How does a binder grip a surface that is largely oily, yet broken by polar side chains and exposed backbone? Burying leucine, isoleucine and methionine is favorable, but any polar group buried alongside them gives up water and needs a new partner. That is the problem posed by this site on a response regulator from Mailhella.

The target sequence is: MEALVITPRPDFWDALRPAFAAHEASLRCVPTLEEGYALLRTSRFDLALLDLDVDTDALRKAAIGVLSINAMVNMASVCGMGEEKFHSAMEGLGLIMDLPRTPDEADIGRLLEALRVIMG

The starting binder, a nanobody, is: QVQLVESGGGLVQAGGSLRLSCAVSGRYSSLSAMGWFRQAPGKEREFVAGIFLSVDITYVADSAKGRFTISRDNAKNSVYLQMDSLKPEDTALYYCAAAEKPVSSLLGRPRGYDYWGQGTQVTVSS

Predicted complex (target, then binder):
């Protein structure tokens, strides 16, 4: 299982690699949407994590950009916007989850377990 | 709450074209994605094409790419499958399917959809 992480804070995600590895997953970080889209065109990922410091409209546009390249890649956001706001802003785009802004090992486990159930 | 009715199937010669329609009755606004599947005798249902209803994004199976186009008409609560350059191997029962809360990796699988039509037969003669 391989995740693409689009993030301005790769060191934060590097610290979570053991949590990903505990669930037999690896990750690749890129700093921009443009670089993320380029990788999605040329490489296979099971998950795209949108760790963007943007408002909900910009996040929705970013997710639409991922879907335009591969409608079947799973997506999650990292905004901590809460279930009601997440549902209203991102409904219908196939995102599986929104994580807290500073996800911990338990949050990663919850995400990857959910992904494994979806994919199994 | 939602019912799907397919139409437009029939018999066509190889190289020909057909346009399938899927009319939605009930709460069309609750749907976020719709798709077409097909099932040939003795085979499992396979994904053909799908569309996100609120955005301009479509997704098409490799076997249909370049030949089939999915589109929507939200004013008519309908989704269409334009099938061109038809081949005998396209012969199948074609089903419309819809999802309220789609999951991206399940959009190519029947279990990703909540509602199903009864199907329309497409037969392509050689």

Residues are numbered sequentially along each chain, without an antibody numbering scheme. Nothing here has been measured: the structures are predictions, and every judgment about binding is drawn from them.

At the start, the binder's CDR2 loop lies against target Ile64, Leu67, Ala71, Met72 and Leu93, while CDR3 reaches target Met72, Val73, Asn74, Gly92 and Ile118. Each mutant is built on the best design so far and compared with it.

What happens with p.Val103Leu and p.Ser104Asp in CDR3? Predicted binding is greatly reduced. Val103 originally rests on target Ile118, while Ser104 touches target Met72 and hydrogen-bonds to the Val73 backbone. The mutant cannot be placed reliably, so its contacts are unknown. Burying aspartate's charge may be costly, but leucine could share the blame.

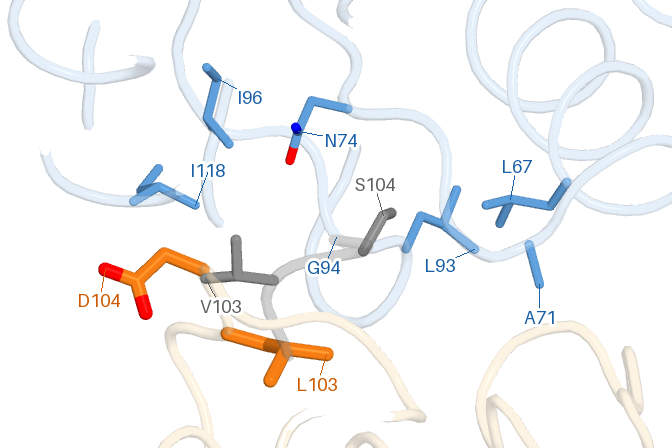
Mutations p.Val103Leu and p.Ser104Asp are overlaid on the earlier pose near target Asn74, Gly94 and Ile118, with old side chains gray, new ones orange and target residues blue. Only one of the repeated predictions is pictured each time, with dashes for its possible hydrogen bonds; a bond that most other predictions lack is treated as absent in the text.

How does the binder fare with p.Phe52Val in CDR2 and p.Arg111Leu in CDR3? The pair is predicted to destabilize the complex. Phe52 covers target Leu67 and Leu93, whereas the smaller valine only grazes target Gly92. Leucine cannot reproduce the hydrogen bond from Arg111 to the target's Ile118 backbone. A few contacts appear elsewhere, apparently too little to compensate.

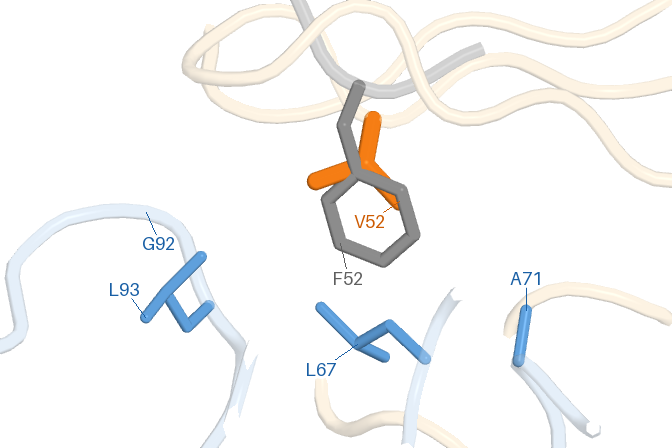
Mutation p.Phe52Val is shown with target Leu67, Ala71, Gly92 and Leu93.

What about p.Tyr59Asp in CDR2 with p.Ser105Asn in CDR3? Predicted binding is sharply reduced. Tyr59 lies against target Ala71 and Met72, and Ser105 hydrogen-bonds to target Asn74 and the Met72 backbone. No dependable arrangement emerges for the mutant. Putting a charge beside oily residues could be responsible, as could enlarging the serine.

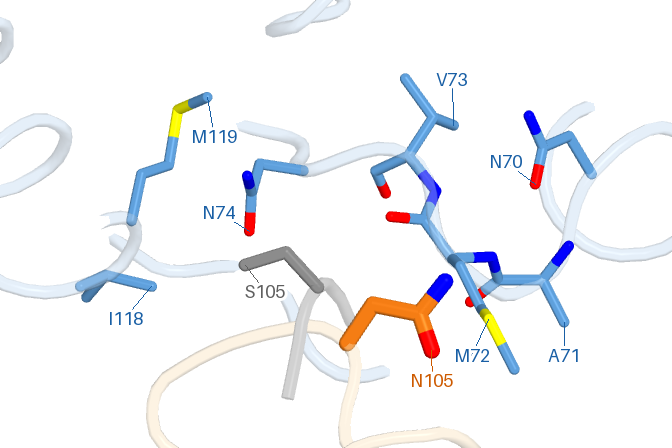
Mutation p.Ser105Asn is overlaid on the earlier pose near target Met72, Val73 and Asn74.

What do two aromatic rings, p.Ser104Tyr and p.Leu106Phe, do in CDR3? They are predicted to destabilize the complex severely, leaving its geometry uncertain. Ser104 sits close enough to bond to the target's Val73 backbone, and Leu106 already meets target Ile118. Larger rings may simply not fit.

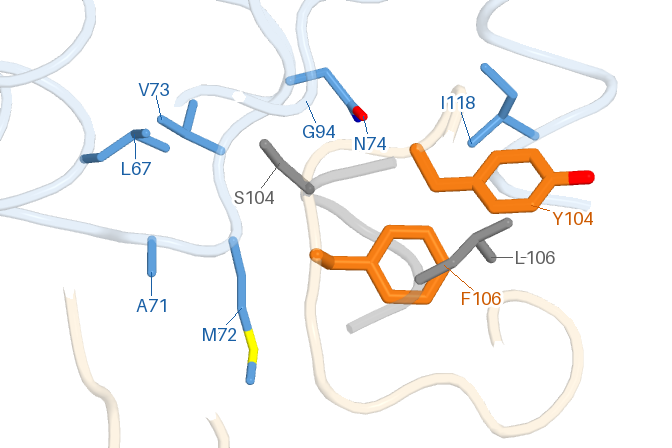
Mutations p.Ser104Tyr and p.Leu106Phe are overlaid on the earlier pose near target Val73, Asn74 and Ile118.

And if p.Ser104Tyr is paired with p.Arg111Phe? Predicted binding is again much reduced, with no trustworthy placement. Both original residues hydrogen-bond to target backbone, at Val73 and Ile118 respectively. Phenylalanine has no side-chain donor, and tyrosine holds its hydroxyl much farther out than serine does.

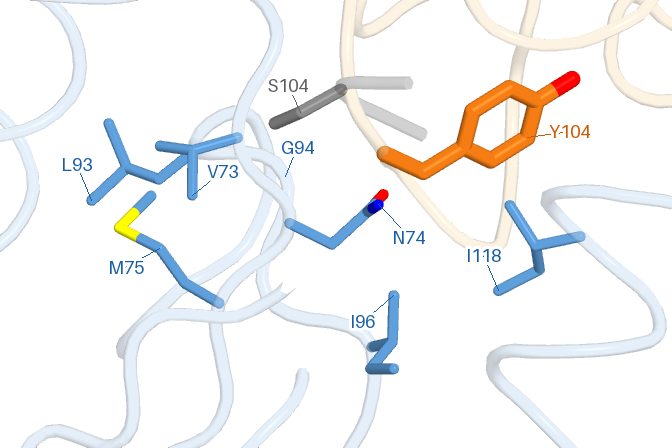
Mutation p.Ser104Tyr is shown with target Val73, Asn74, Gly94 and Ile96.

What follows from p.Lys101Arg and p.Ser105Gly, both in CDR3? Predicted binding is improved, and both mutations are carried forward. Lys101 has no lasting contact, but arginine, with its flat, donor-rich tip, lies against target His87 and hydrogen-bonds to it. Gly105 keeps only the bond from its backbone to target Asn74, while binder Arg111 now also leans on target Ile118. Either mutation could account for the gain.

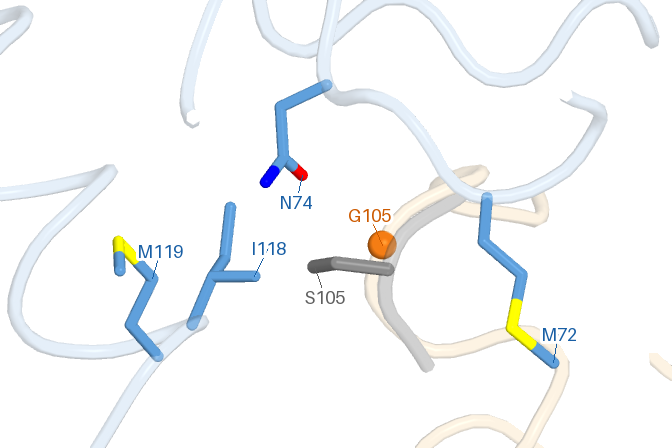
Mutation p.Ser105Gly is shown with target Met72, Asn74, Ile118 and Met119.

On this new background, what is the effect of p.Ser104Tyr with p.Gly105Met? The combination is predicted to destabilize the complex greatly. In the best design so far, Ser104 bonds to the backbone of target Val73 and Gly94, and Gly105 to target Asn74. The mutant has no reliable structure on the target, perhaps because such close approaches leave little room for bulk.

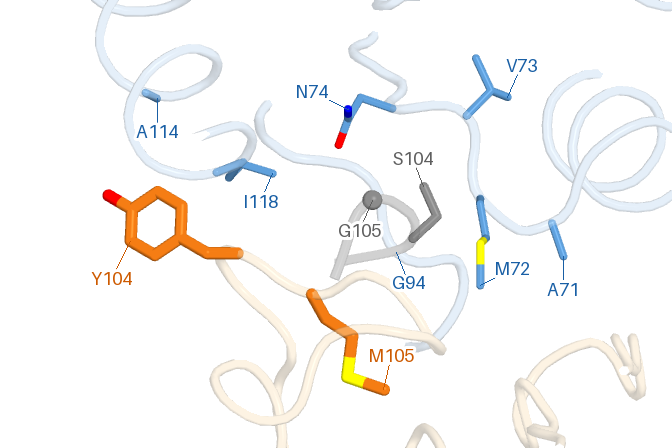
Mutations p.Ser104Tyr and p.Gly105Met are overlaid on the earlier pose near target Met72, Val73, Asn74 and Gly94.

How about a tyrosine in each loop, p.Ile57Tyr in CDR2 and p.Gly105Tyr in CDR3? Predicted binding is heavily reduced, and the binder's position becomes unclear. Ile57 nestles against Leu67 and Ser68 on a target helix, while Gly105 approaches target Asn74. A ring could crowd either spot.

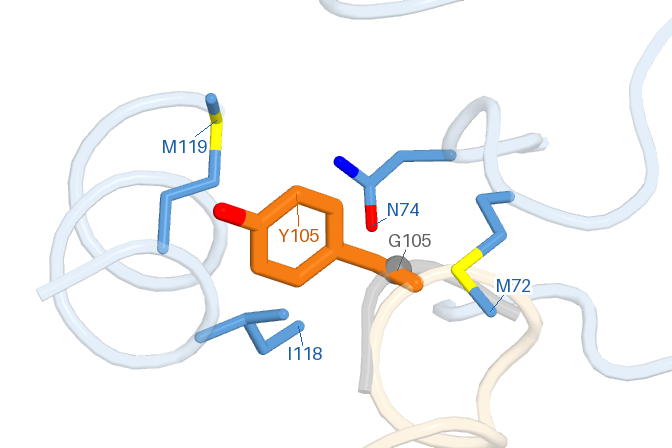
Mutation p.Gly105Tyr is shown with target Met72, Asn74, Ile118 and Met119.

What comes of combining p.Ser104Asp with p.Arg111Leu? Strong destabilization of the complex is predicted. Arg111 by now bonds to the backbone of target Val117 and Ile118, which leucine's side chain cannot do, and aspartate cannot donate a hydrogen bond as Ser104 can. This mutant cannot be positioned with confidence, whereas the earlier one carrying Leu111 could, which casts suspicion on the aspartate.

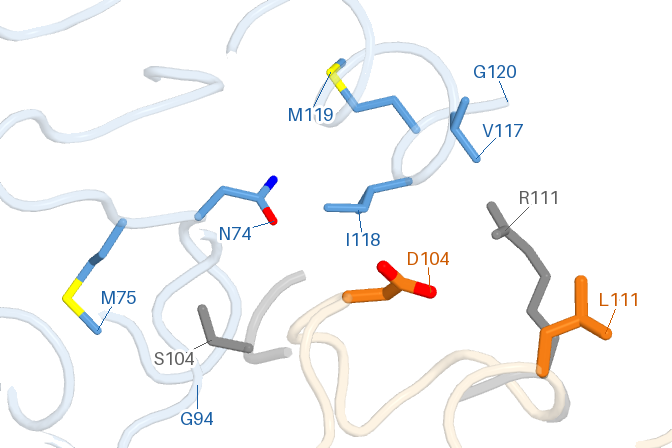
Mutations p.Ser104Asp and p.Arg111Leu are overlaid on the earlier pose near target Asn74, Gly94, Val117 and Ile118.

Where do p.Ile57Trp and p.Gly105Gln lead? Predicted binding is drastically reduced, with no clear docking arrangement. Tryptophan is much larger than the isoleucine beside target Leu67 and Ser68, and glutamine adds a long side chain where glycine meets target Asn74. Asparagine, methionine, tyrosine and glutamine at binder position 105 have now all accompanied large losses, suggesting a size limit.

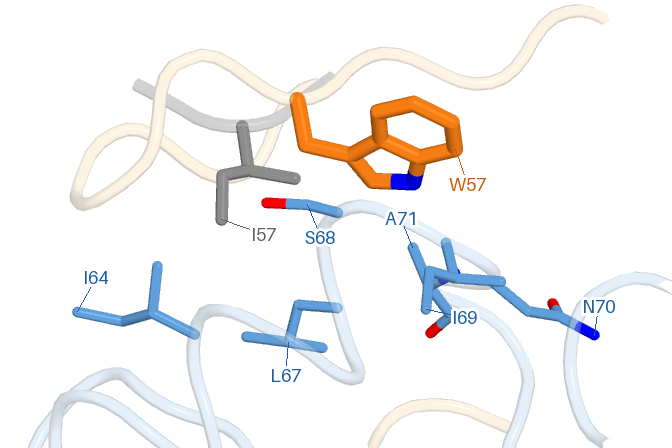
Mutation p.Ile57Trp is shown with target Ile64, Leu67, Ser68 and Ala71.

What do two asparagines, p.Ile57Asn in CDR2 and p.Gly108Asn in CDR3, bring? They are predicted to destabilize the complex substantially. Asn57 trades isoleucine's contacts with target Leu67 and Ser68 for a hydrogen bond to Ser68. Asn108 settles against target Met72, which glycine only brushes. A surface hydrogen bond competes with water, so it may be poor payment for lost nonpolar contact.

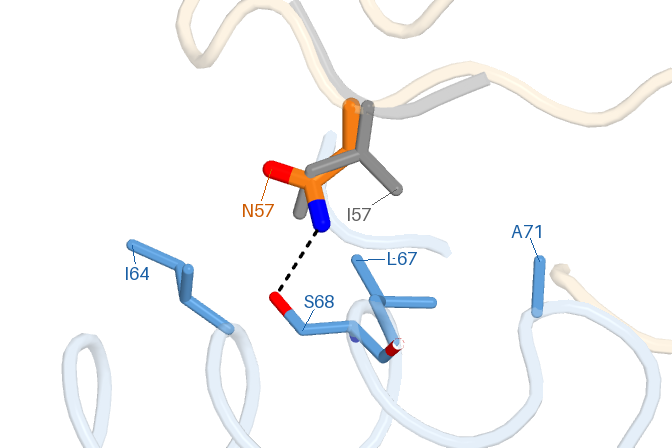
Mutation p.Ile57Asn is shown with target Ile64, Leu67, Ser68 and Ala71.

What is the result of p.Ser54Lys in CDR2 with p.Pro102Leu in CDR3? Predicted binding is improved, and this mutant becomes the best design so far. Ser54 only skims the target, but lysine forms a salt bridge with target Glu91 and rests on Gly92. Leu102 gives up proline's contact with Gly92 and merely brushes target Gly94. Binder Ile57 also gains target Ile64. The charge pair is a tempting explanation, though it is not tested alone.

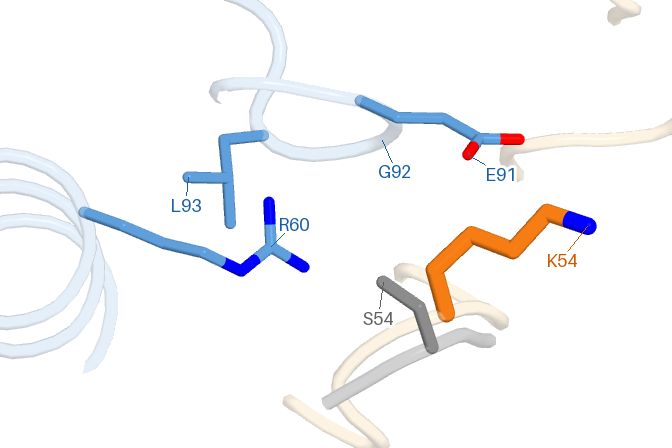
Mutation p.Ser54Lys is shown with target Arg60, Glu91, Gly92 and Leu93.

What if the CDR3 charges change, with p.Arg101Asp and p.Leu107Lys? Predicted binding is greatly reduced. Asp101 loses arginine's hold on target His87. Lys107 retains leucine's contacts with target Ala71 and Met72 and adds a hydrogen bond to the Ala71 backbone, but brings a charge onto a nonpolar patch. Binder Phe52 and Ile57 also lose contacts, so the cost may be spread across both loops.

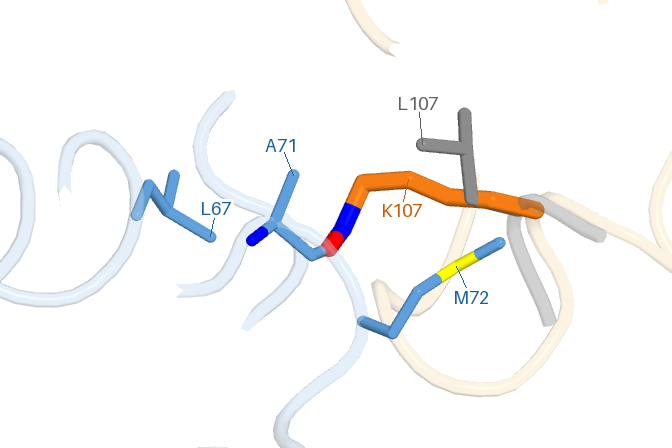
Mutation p.Leu107Lys is shown with target Leu67, Ala71 and Met72.

How do p.Lys54Val and p.Arg101Lys compare? Predicted binding is essentially unchanged, and neither mutation is kept. The salt bridge to target Glu91 disappears, as does the contact with target His87, while binder Ile57 regains target Ser68. The contacts do not readily explain this tie, which warns against treating either lost interaction as essential.

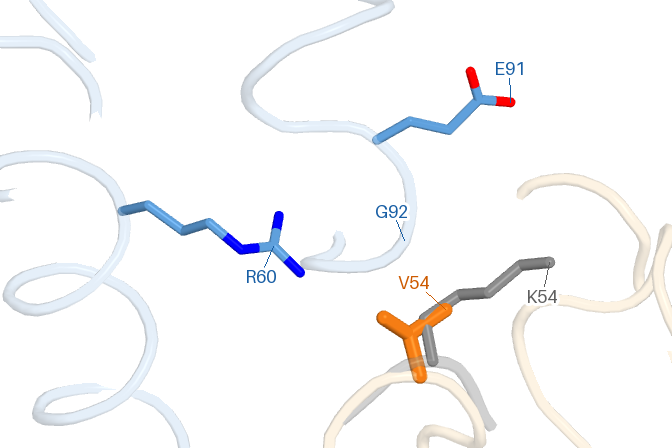
Mutation p.Lys54Val is shown with target Arg60, Glu91 and Gly92.

What happens with p.Gly105Ser and p.Gly108Phe in CDR3? They are predicted to stabilize the complex, and both are kept. The restored serine adds another hydrogen bond to target Asn74, pairs backbone to backbone with Ala71 and touches Met72. Phe108 covers target Ala71 and Met72, where glycine offers almost nothing. Binder Phe47 and Tyr59 release Met72, and Tyr59 bonds to the target's Leu67 backbone. The ring and the serine may both contribute.

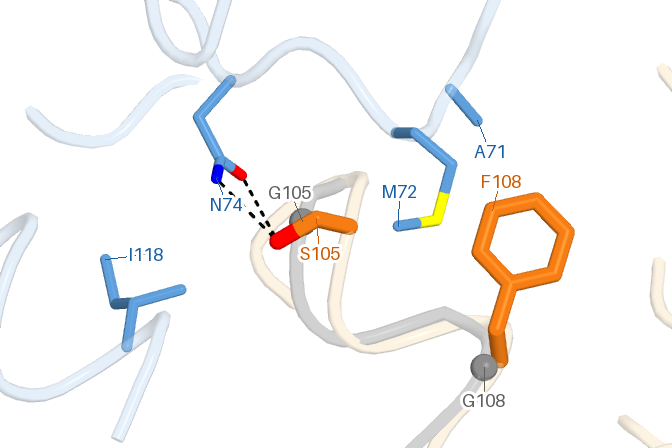
Mutations p.Gly105Ser and p.Gly108Phe are shown with target Ala71, Met72, Asn74 and Ile118.

This mutant is the best design overall, with a confidently modelled interface and predicted binding greatly improved over the start. It carries p.Ser54Lys, p.Lys101Arg, p.Pro102Leu and p.Gly108Phe, with position 105 back at serine.

Its sequence is: QVQLVESGGGLVQAGGSLRLSCAVSGRYSSLSAMGWFRQAPGKEREFVAGIFLKVDITYVADSAKGRFTISRDNAKNSVYLQMDSLKPEDTALYYCAAAERLVSSLLFRPRGYDYWGQGTQVTVSS

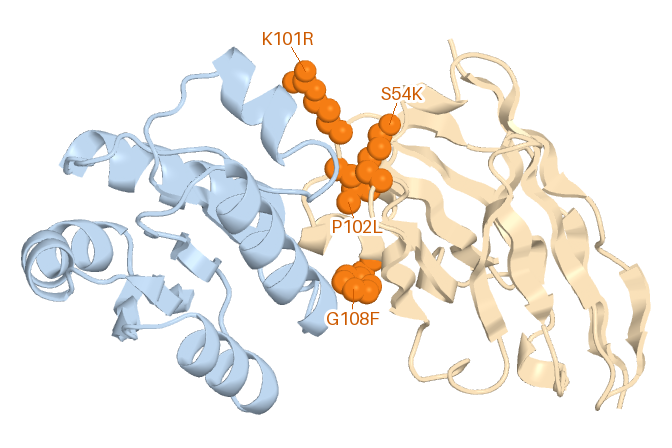
The final complex is shown with the target pale blue, the binder pale orange and side chains that differ from the start as orange spheres.

So what does this target want? The predictions favor nonpolar cover: binder Phe52, Val55 and Ile57 over target Ile64, Leu67 and Leu93; Tyr59 at target Ala71; Phe108 over Ala71 and Met72; and Val103 and Leu106 against target Ile118. Between these patches they favor small residues, serine at binder position 104 and serine or glycine at 105, hydrogen-bonding to target Asn74 and nearby backbone. Binder Arg109 and Arg111 supply donors to the target's C-terminal backbone, while Lys54 and Arg101 suit target Glu91 and His87 but appear replaceable.

Since every mutation is tested in a pair, the cautions are inferences. The predictions argue against bulk at binder positions 104 and 105, aspartate at 59, 101 or 104, lysine at 107, and replacing Ile57 with an aromatic or polar residue. They also favor keeping the ring of Phe52 and the hydrogen-bonding tip of Arg111.